# Antibody Fv designs against a Streptomyces thioredoxin family protein

The target was a thioredoxin family protein from Streptomyces.

Target sequence: MKYASAVIEVNSVEQFSELLDTEPRLIVMFTATWCGPCRAIKPEFDRQSMEHGTVTFASVDIDRTPELARQFRIRQVPTFFAIVDGEQHDNFSGANWQRLDDMVHYLASH

Starting Fv, with heavy chain (HC) and light chain (LC) each numbered sequentially: VH: EVQLQQSGAELVRPGALVKLSCKASGFNIRGYNIHWVKQRPEQGLEWIGRIYTLINYAIYDPKFQGKASITADTSSNTAYLQLSSLTSEDTAVYYCARDLRTSRLSGLGYWGQGTSVTVSS VL: DIQMTQSPASLSVSVGETVTITCRASENINNLLAWYQQKQGKSPQLLVYAASNLADGVPSRFSGSGSGTQYSLKINSLQSEDFGNYYCQHYPVLKPWTFGGGTKLEIK

Here is the predicted structure of the unmutated complex.
């Protein structure tokens, strides 16, 4: 990771439960090291994490934490979820910069 | 209308295992925390634990670790409480409950009707 | 462990009286406190959350107050349907939740 980032790398189900308890506005990126589109959008995800301090940014590697990938039924990467007070509000798949920006602004305004 | 419908009364022997159910209607259980609460006859309320149904992860009051197991099946919209190695101290009414969701950390706004478990000595 | 001490354990009062029930925490609980009513043979019902927020549908004669380690539930002009048991509860982030010991409110 060569860019400034406030993204929390989630390595366990327990760590995720702590985020659900403490972070009212959470965006989660499901990713994998072999995923080209994930590498392409990651710098923007990192940049957004530094610009929107009221939103908590998290990443989950589907190979390192497969239980979370299974619980969210991840079928492709990258996949993004907006979570507000523990409830899933939105999701999308693919390296879509506009959808990511829309999701981040949704979370920032709620 | 949000409802939590619990399974029927149980009469069980000491040392046995029982699994209670809590079926949700009027909302999707996934994304809500489901709590379990114990009330012994003529006594107060004790919090057992909760499950984060979004990630299928449960936490417990230390007094119930090893006694209680909380699970959820989001496809059937149902949460479960399993109690093992039953003794007379487990004779109680058991409630499931959900948060209010009007704000973060809003207490338990919705309750099931309770399930009576009687452990015969 | 945070302990919740609820007082009194019981009250015998008449309709129309004003009642105050107190809950004391062993340390600061930052207003993460709820109050519940439980009538004989029924499930608990949420009355107050965050120390002072009245849950929807709860009569305005109920009010919660307090901060830090001391919290109160007040019932003005008691009605016949208000008799039953009352519990406070600390509901912290990341920790086990704890109920107070309860207060039985009986008709005199």
């Amino acid at each position: 990771m060569k860019y400034a980032s406030a993204v929390i790398e989630v390595n366990s189900v327990e760590q995720f439960s702590e985020l659900l308890d403490t972070e009212p506005r959470l965006i989660v990126m499901f990713t994998a090291t072999w995923c080209g589109p994930c590498r392409a959008i990651k710098p923007e995800f990192d940049r957004q994490s530094m610009e929107h301090g009221t939103v908590t940014f998290a990443s989950v590697d589907i190979d390192r934490t497969p239980e979370l990938a299974r619980q969210f039924r991840i079928r492709q990467v990258p996949t993004f979820f907006a979570i507000v007070d523990g409830e899933q509000h939105d999701n999308f798949s693919g390296a879509n910069w506009q959808r990511l920006d829309d999701m981040v602004h949704y979370l920032a305004s709620h | 209308e949000v409802q939590l419908q619990q399974s029927g009364a149980e009469l069980v022997r000491p040392g046995a295992l029982v699994k209670l159910s809590c079926k949700a209607s009027g909302f999707n259980i996934r994304g809500y925390n489901i709590h379990w609460v114990k009330q012994r006859p003529e006594q107060g309320l004790e919090w057992i634990g909760r499950i984060y149904t979004l990630i299928n992860y449960a936490i417990y009051d230390p007094k119930f670790q090893g006694k209680a197991s909380i699970t959820a099946d989001t496809s059937s919209n149902t949460a479960y409480l399993q109690l093992s190695s039953l003794t007379s101290e487990d004779t109680a009414v058991y409630y499931c409950a959900r948060d209010l969701r009007t704000s973060r950390l809003s207490g338990l706004g919705y309750w099931g009707q309770g399930t009576s478990v009687t452990v015969s000595s | 462990d945070i302990q919740m001490t609820q007082s009194p354990a019981s009250l015998s009062v008449s309709v129309g009286e004003t009642v105050t029930i107190t809950c004391r925490a062993s340390e600061n609980i930052n207003n993460l406190l709820a109050w519940y009513q439980q009538k004989q043979g029924k499930s608990p019902q949420l009355l107050v959350y965050a120390a002072s927020n009245l849950a929807d549908g709860v009569p305005s004669r109920f009010s919660g107050s307090g901060s830090g380690t001391q919290y109160s539930l007040k019932i003005n002009s008691l009605q016949s349907e208000d008799f039953g048991n009352y519990y406070c509860q600390h509901y912290p982030v990341l920790k086990p939740w704890t109920f107070g010991g309860g207060t039985k409110l009986e008709i005199k």

All structures and outcomes were computed rather than measured, with each substitution judged by how a predicted interface scored.

## CDR-H2 and the neighbouring loops

Design 1 combined HC I55V with LC L94I and was inferior by the score to the starting Fv, which served as the reference. HC I55, in CDR-H2, had lain against a largely hydrophobic helical patch formed by target V13, F16, S17, L20, L68 and F72, while LC L94, in CDR-L3, had rested on target E18. The variant could not be placed reliably on the target. Valine is one carbon shorter than isoleucine and may have filled the patch less well, but the effects of the two substitutions could not be separated.

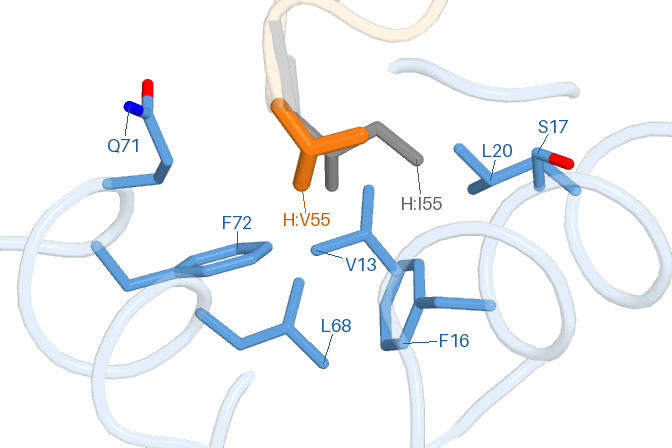
HC I55V is overlaid on the reference pose near target V13, F16, L20, L68 and F72, with the old side chain gray, the new one orange and target residues blue. The close-ups each come from a single predicted structure, whose polar contacts are dashed; a bond that most other predictions lack is treated as absent in the text.

Design 2 carried HC S103G, which was predicted to be deleterious. This CDR-H3 serine had made no persistent contact with the target, so the contacts did not explain why the glycine variant lacked a dependable pose. Glycine allows more backbone conformations and may have loosened the loop in this sequence context.

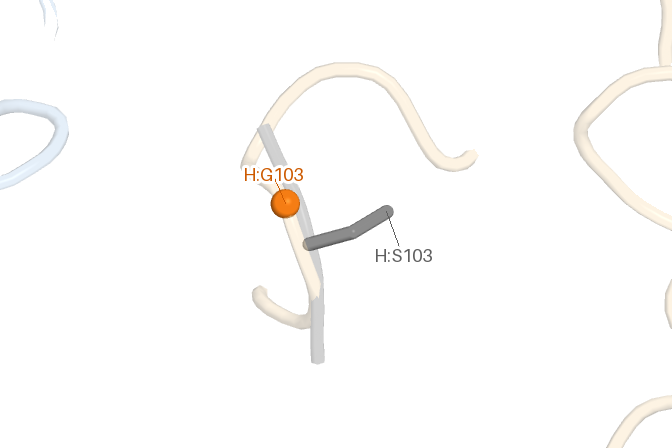
HC S103G is overlaid on the reference pose, with no target residue near enough to draw.

With HC Y57Q, in design 3, predicted affinity was lower. The CDR-H2 tyrosine had covered target V13, E14 and S17, and without it the model settled on no clear arrangement. An aromatic ring offers a broad, rigid surface to the side of a helix, which a narrow, flexible glutamine probably could not replace.

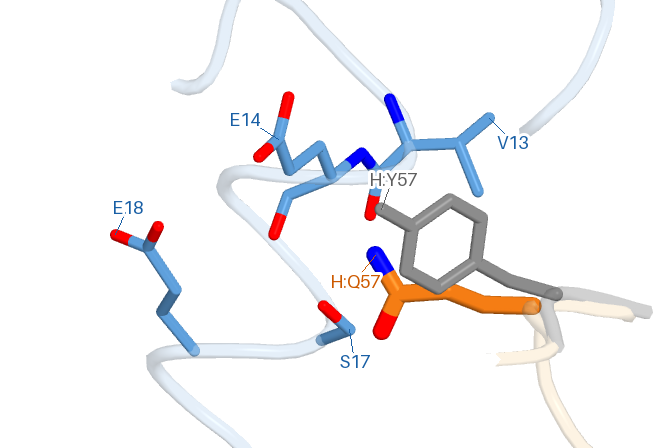
HC Y57Q is superimposed on the reference pose beside target V13, E14, S17 and E18.

Design 4 introduced HC L54F, and the modelled interaction got weaker. The leucine, also in CDR-H2, had nestled against target L20 and F72, whereas the placement of the variant was uncertain. Both side chains are hydrophobic, so the result suggested a constraint on shape, with the larger, flat ring fitting less well.

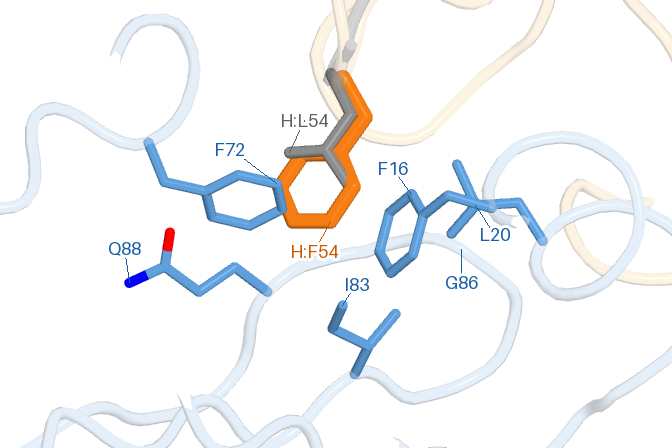
HC L54F is shown among target F16, L20, F72, I83, G86 and Q88.

## The rim of the interface

HC R104M, in design 5, was predicted to be damaging. This CDR-H3 arginine had only grazed target L20, D21, P24 and D85, yet the methionine variant had no reliable pose. Methionine keeps a long side chain but has no charge, so attraction to the two nearby target aspartates may have mattered even without a salt bridge.

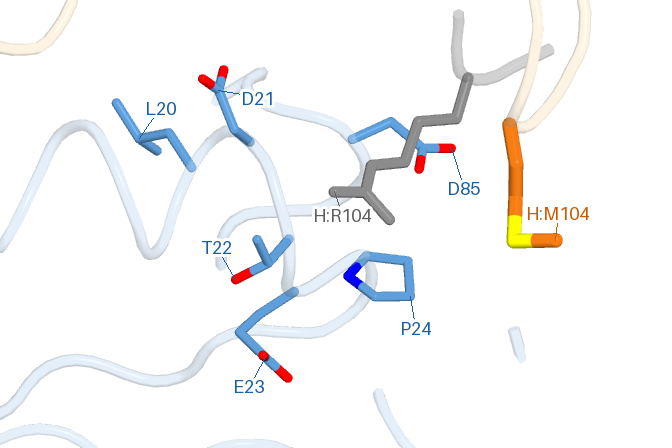
HC R104M is overlaid on the reference pose near target L20, D21, P24 and D85.

Design 6, HC N56V, scored as inferior to the reference. The CDR-H2 asparagine had made only glancing contact with target Q71, too little to account for the poorly defined complex that followed. Asparagine readily adopts turn conformations that β-branched valine resists, so the cost may have arisen within the loop.

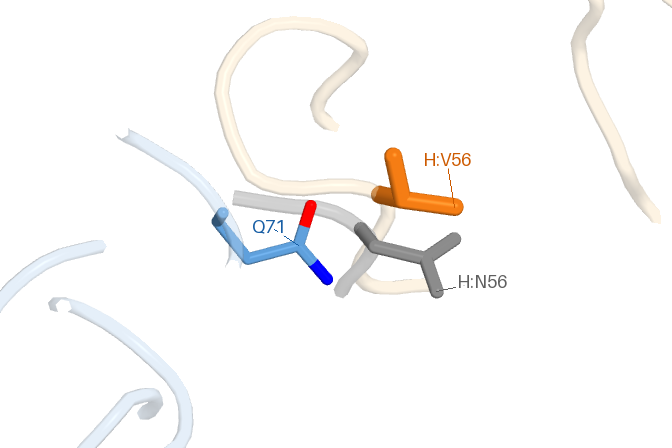
HC N56V is shown next to target Q71.

Design 7 paired HC R104P with LC V93I, and its predicted affinity was lower. The pair removed the arginine near the target aspartates and enlarged a CDR-L3 valine that had sat against target D21 and T22. No trustworthy pose emerged. Lost charge, the backbone restriction of proline or crowding by isoleucine could each have contributed.

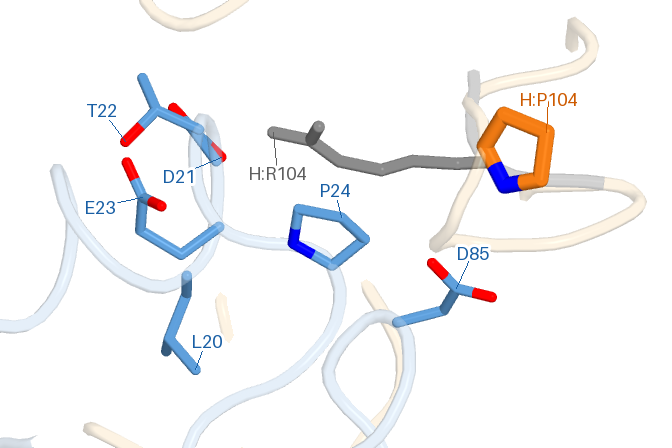
HC R104P is superimposed on the reference pose alongside target L20, D21, P24 and D85.

The modelled interaction also got weaker in design 8, which carried HC R104S. The arginine's light contacts again gave way to an uncertain placement. Hydrophobic, cyclic and small polar replacements had now all scored below arginine, consistent with a preference for positive charge beside this acidic surface. The starting Fv remained the reference.

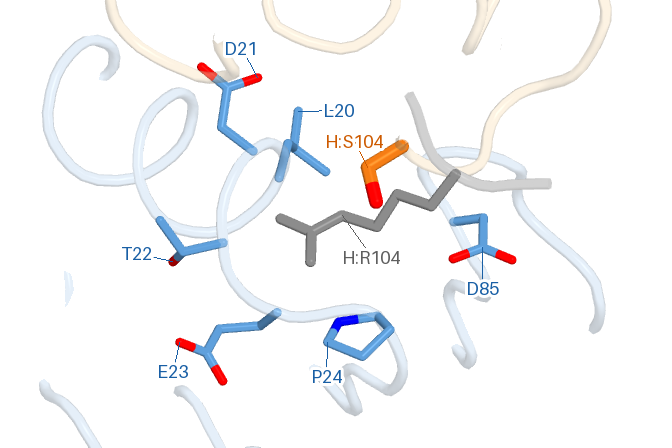
HC R104S is overlaid on the reference pose close to target L20, D21, P24 and D85.

## Target glutamates facing CDR-H1 and CDR-L3

Design 9 carried HC Y32N, which was predicted to be beneficial. The CDR-H1 tyrosine had merely brushed target E87, a strand residue, whereas asparagine formed a hydrogen bond to it. The shorter side chain apparently put a donor at a suitable distance from the glutamate. This design became the reference.

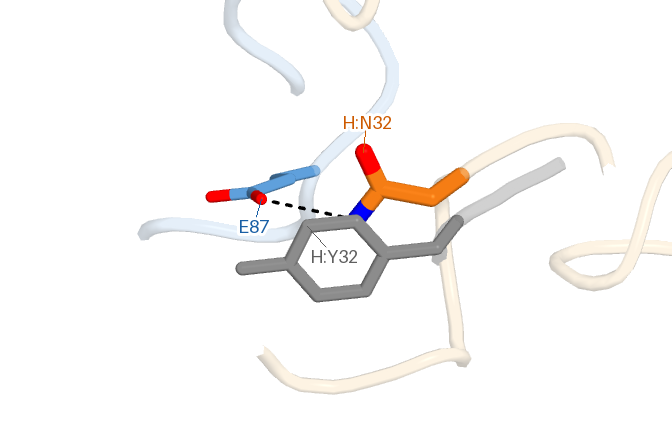
HC Y32N is shown beside target E87.

Design 10 added LC L94R and was superior by the score. Leucine had leaned on target E18 but could offer nothing to its charge. Arginine preserved that packing and added a salt bridge, a likely source of the gain, since its aliphatic stem and charged tip complement both parts of a glutamate. The substitution was carried forward.

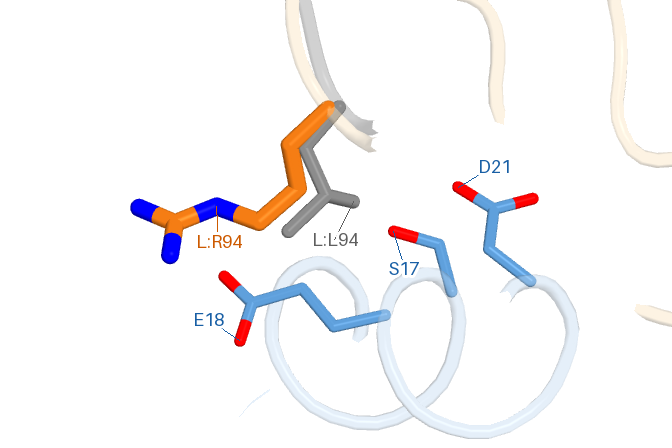
LC L94R is shown with target S17, E18 and D21.

## Along CDR-H3

HC T102K, in design 11, was predicted to be neutral. Threonine had made a hydrogen bond to the backbone of target D85, while lysine found no steady partner. Elsewhere in the loop, HC L105 came to rest against target D21, perhaps offsetting the loss. The reference kept its threonine.

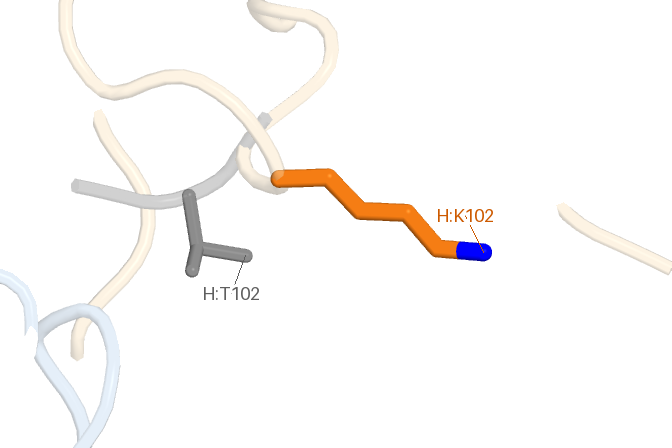
HC T102K is shown with the earlier binder laid onto the new pose and no target residue close enough to draw.

In design 12, HC G107A made the modelled interaction much stronger. Neither glycine nor alanine had lasting contact with the target, but other CDR-H3 residues gained some. HC R101 packed against target D85, and HC L105 both packed against target D21 and formed a backbone-to-backbone hydrogen bond with it. Alanine restricts the backbone more than glycine does and plausibly steadied the loop in a shape that matched the target. Design 12 became the reference.

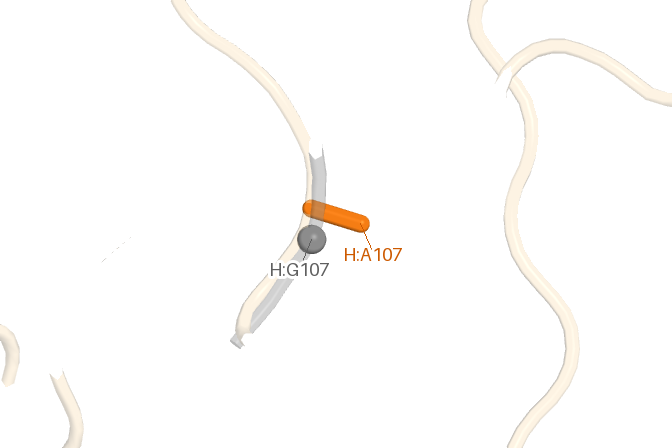
HC G107A is shown with no target residue within drawing range.

## The helical face and its margins

Design 13, HC Y57R, was far inferior by the score. With the ring removed from target V13, E14 and S17, the Fv had no well-defined position. Although arginine might have paired with target E14, opposite charge was apparently no substitute for aromatic packing here.

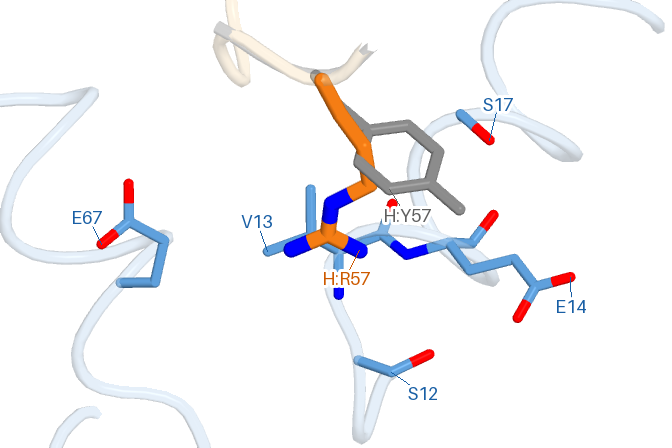
HC Y57R is overlaid on the reference pose near target S12, V13, E14, S17 and E67.

Design 14 introduced HC N32K, which was predicted to be tolerated, with essentially no change in score. A salt bridge replaced the hydrogen bond to target E87, and HC R101 gained a hydrogen bond to the backbone of target E23. The cost of desolvating and ordering a lysine may have cancelled these gains. Either donor appeared to suit the glutamate, and asparagine was retained.

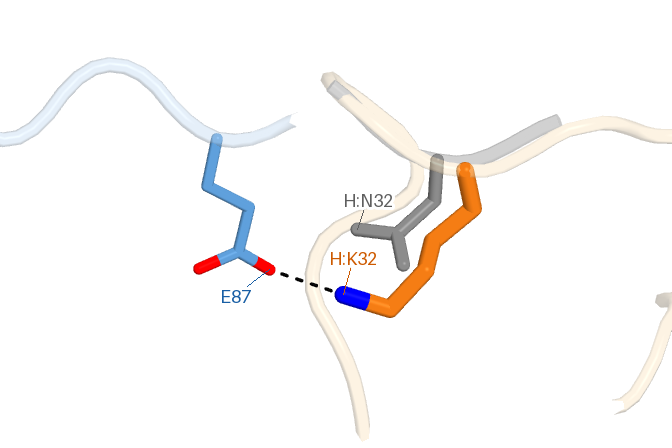
HC N32K is shown next to target E87.

Predicted affinity was much lower for design 15, HC Y57K. Like glutamine and arginine, lysine gave no credible pose in place of the tyrosine that had covered target V13, E14 and S17. All three are flexible and polar, which pointed to the ring's broad surface as the missing feature.

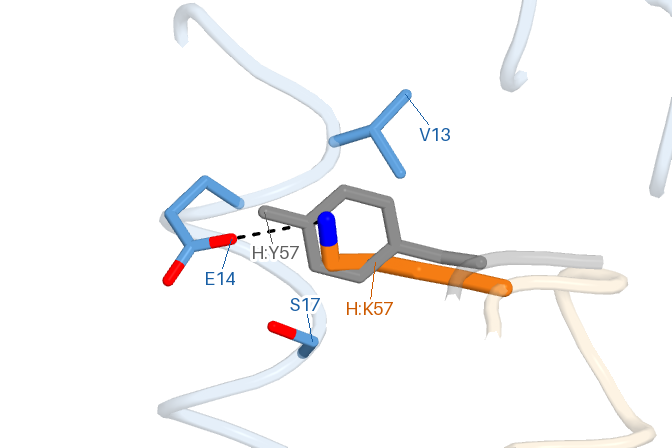
HC Y57K is shown beside target V13, E14 and S17.

HC S103L, in design 16, was predicted to be deleterious. In the current reference, the serine lightly touched target T22, P24 and D85, but leucine held no steady contact. A bulky hydrophobic group may have been hard to accommodate at this mostly polar edge.

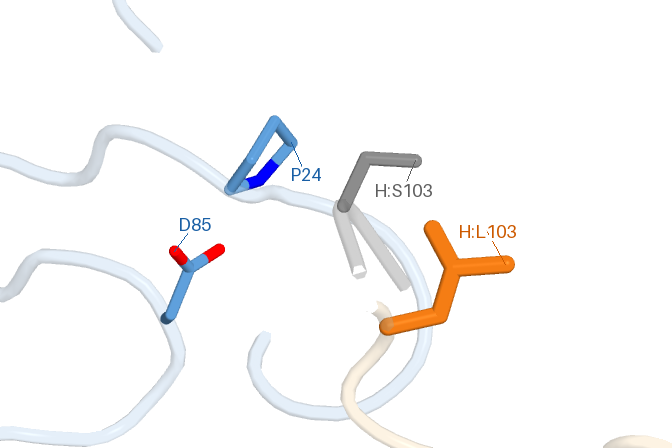
HC S103L is shown near target P24 and D85.

Design 17 carried HC I55N, and the modelled interaction became much weaker. Isoleucine's extensive packing on target V13, F16, S17, L20, L68 and F72 was replaced by an unresolved pose. Asparagine is of broadly similar size, but burying its amide among nonpolar side chains would sacrifice hydrogen bonds to water. This single substitution supported a need for hydrophobic bulk, which design 1 had only suggested.

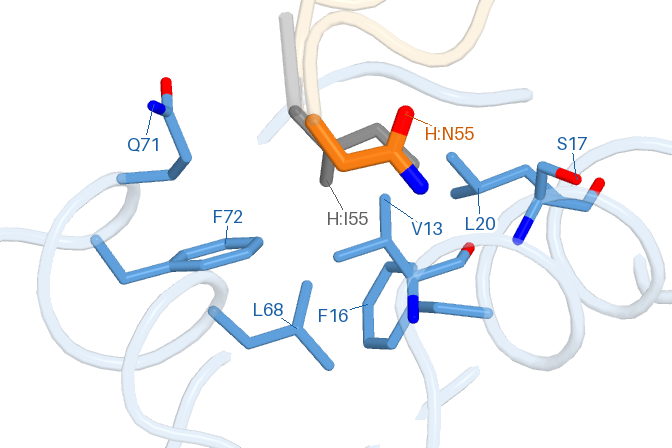
HC I55N is superimposed on the reference pose among target V13, F16, L20, L68 and F72.

Design 18 combined HC S103G with LC P92V, a pair predicted to be advantageous. Glycine kept the serine's slight contacts with target T22, P24 and D85, and neither proline nor valine at LC position 92, in CDR-L3, engaged the target steadily. Elsewhere, HC N56 gained packing on target Q71, while LC V93 lost its packing on target T22. These shifts did not clearly explain the gain. HC S103G alone had been inferior in design 2, but on a different background, and LC P92V was never tested alone, so neither could be given the credit. Both were retained.

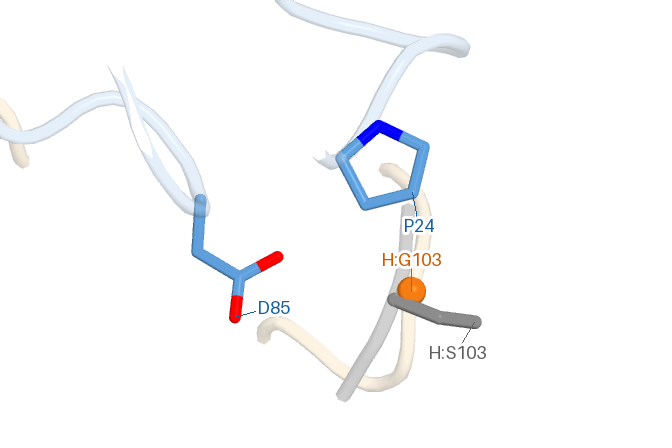
HC S103G is shown near target P24 and D85.

## The whole interface

Design 18 was the best overall, with a confidently modelled interface and a predicted affinity far higher than that of the starting Fv. It carried HC Y32N/S103G/G107A and LC P92V/L94R.

Final Fv: VH: EVQLQQSGAELVRPGALVKLSCKASGFNIRGNNIHWVKQRPEQGLEWIGRIYTLINYAIYDPKFQGKASITADTSSNTAYLQLSSLTSEDTAVYYCARDLRTGRLSALGYWGQGTSVTVSS VL: DIQMTQSPASLSVSVGETVTITCRASENINNLLAWYQQKQGKSPQLLVYAASNLADGVPSRFSGSGSGTQYSLKINSLQSEDFGNYYCQHYVVRKPWTFGGGTKLEIK

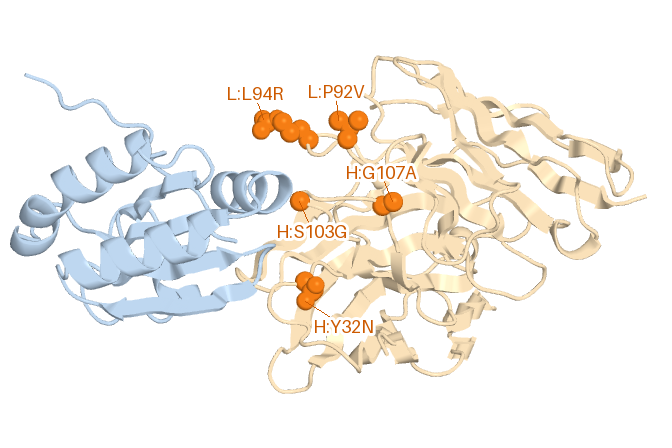
The final complex is shown with the target pale blue, the binder pale orange and the side chains that differ from the start as orange spheres.

At the centre, the predictions favored hydrophobic CDR-H2 side chains fitted to the target's helical face. These were isoleucine at HC 55 against the patch around target F16, L20, L68 and F72, leucine at HC 54 against target L20, F72 and I83, and tyrosine at HC 57 over target V13, E14 and S17.

Around this core, they favored donors and positive charges matched to particular polar residues: arginine at LC 94 for target E18, and asparagine or lysine at HC 32 for target E87. Target D21 was a hub, forming a salt bridge with HC R50, hydrogen bonds with HC Y52 and the HC L105 backbone, and packing with LC V93. HC R30 hydrogen-bonded to target Q88, and HC R101 to the backbones of target L20 and D85, although HC R30, R50, Y52, R101 and L105 were never varied. Residues with little direct contact also mattered, with alanine favored at HC 107, arginine at HC 104 and asparagine at HC 56.

The predictions disfavored a polar residue at HC 55, phenylalanine at HC 54, flexible polar or charged replacements at HC 57, valine at HC 56, leucine at HC 103 and loss of the arginine at HC 104. Despite the target's acidic surface, added positive charge was favored only where it gained a partner while preserving the existing packing.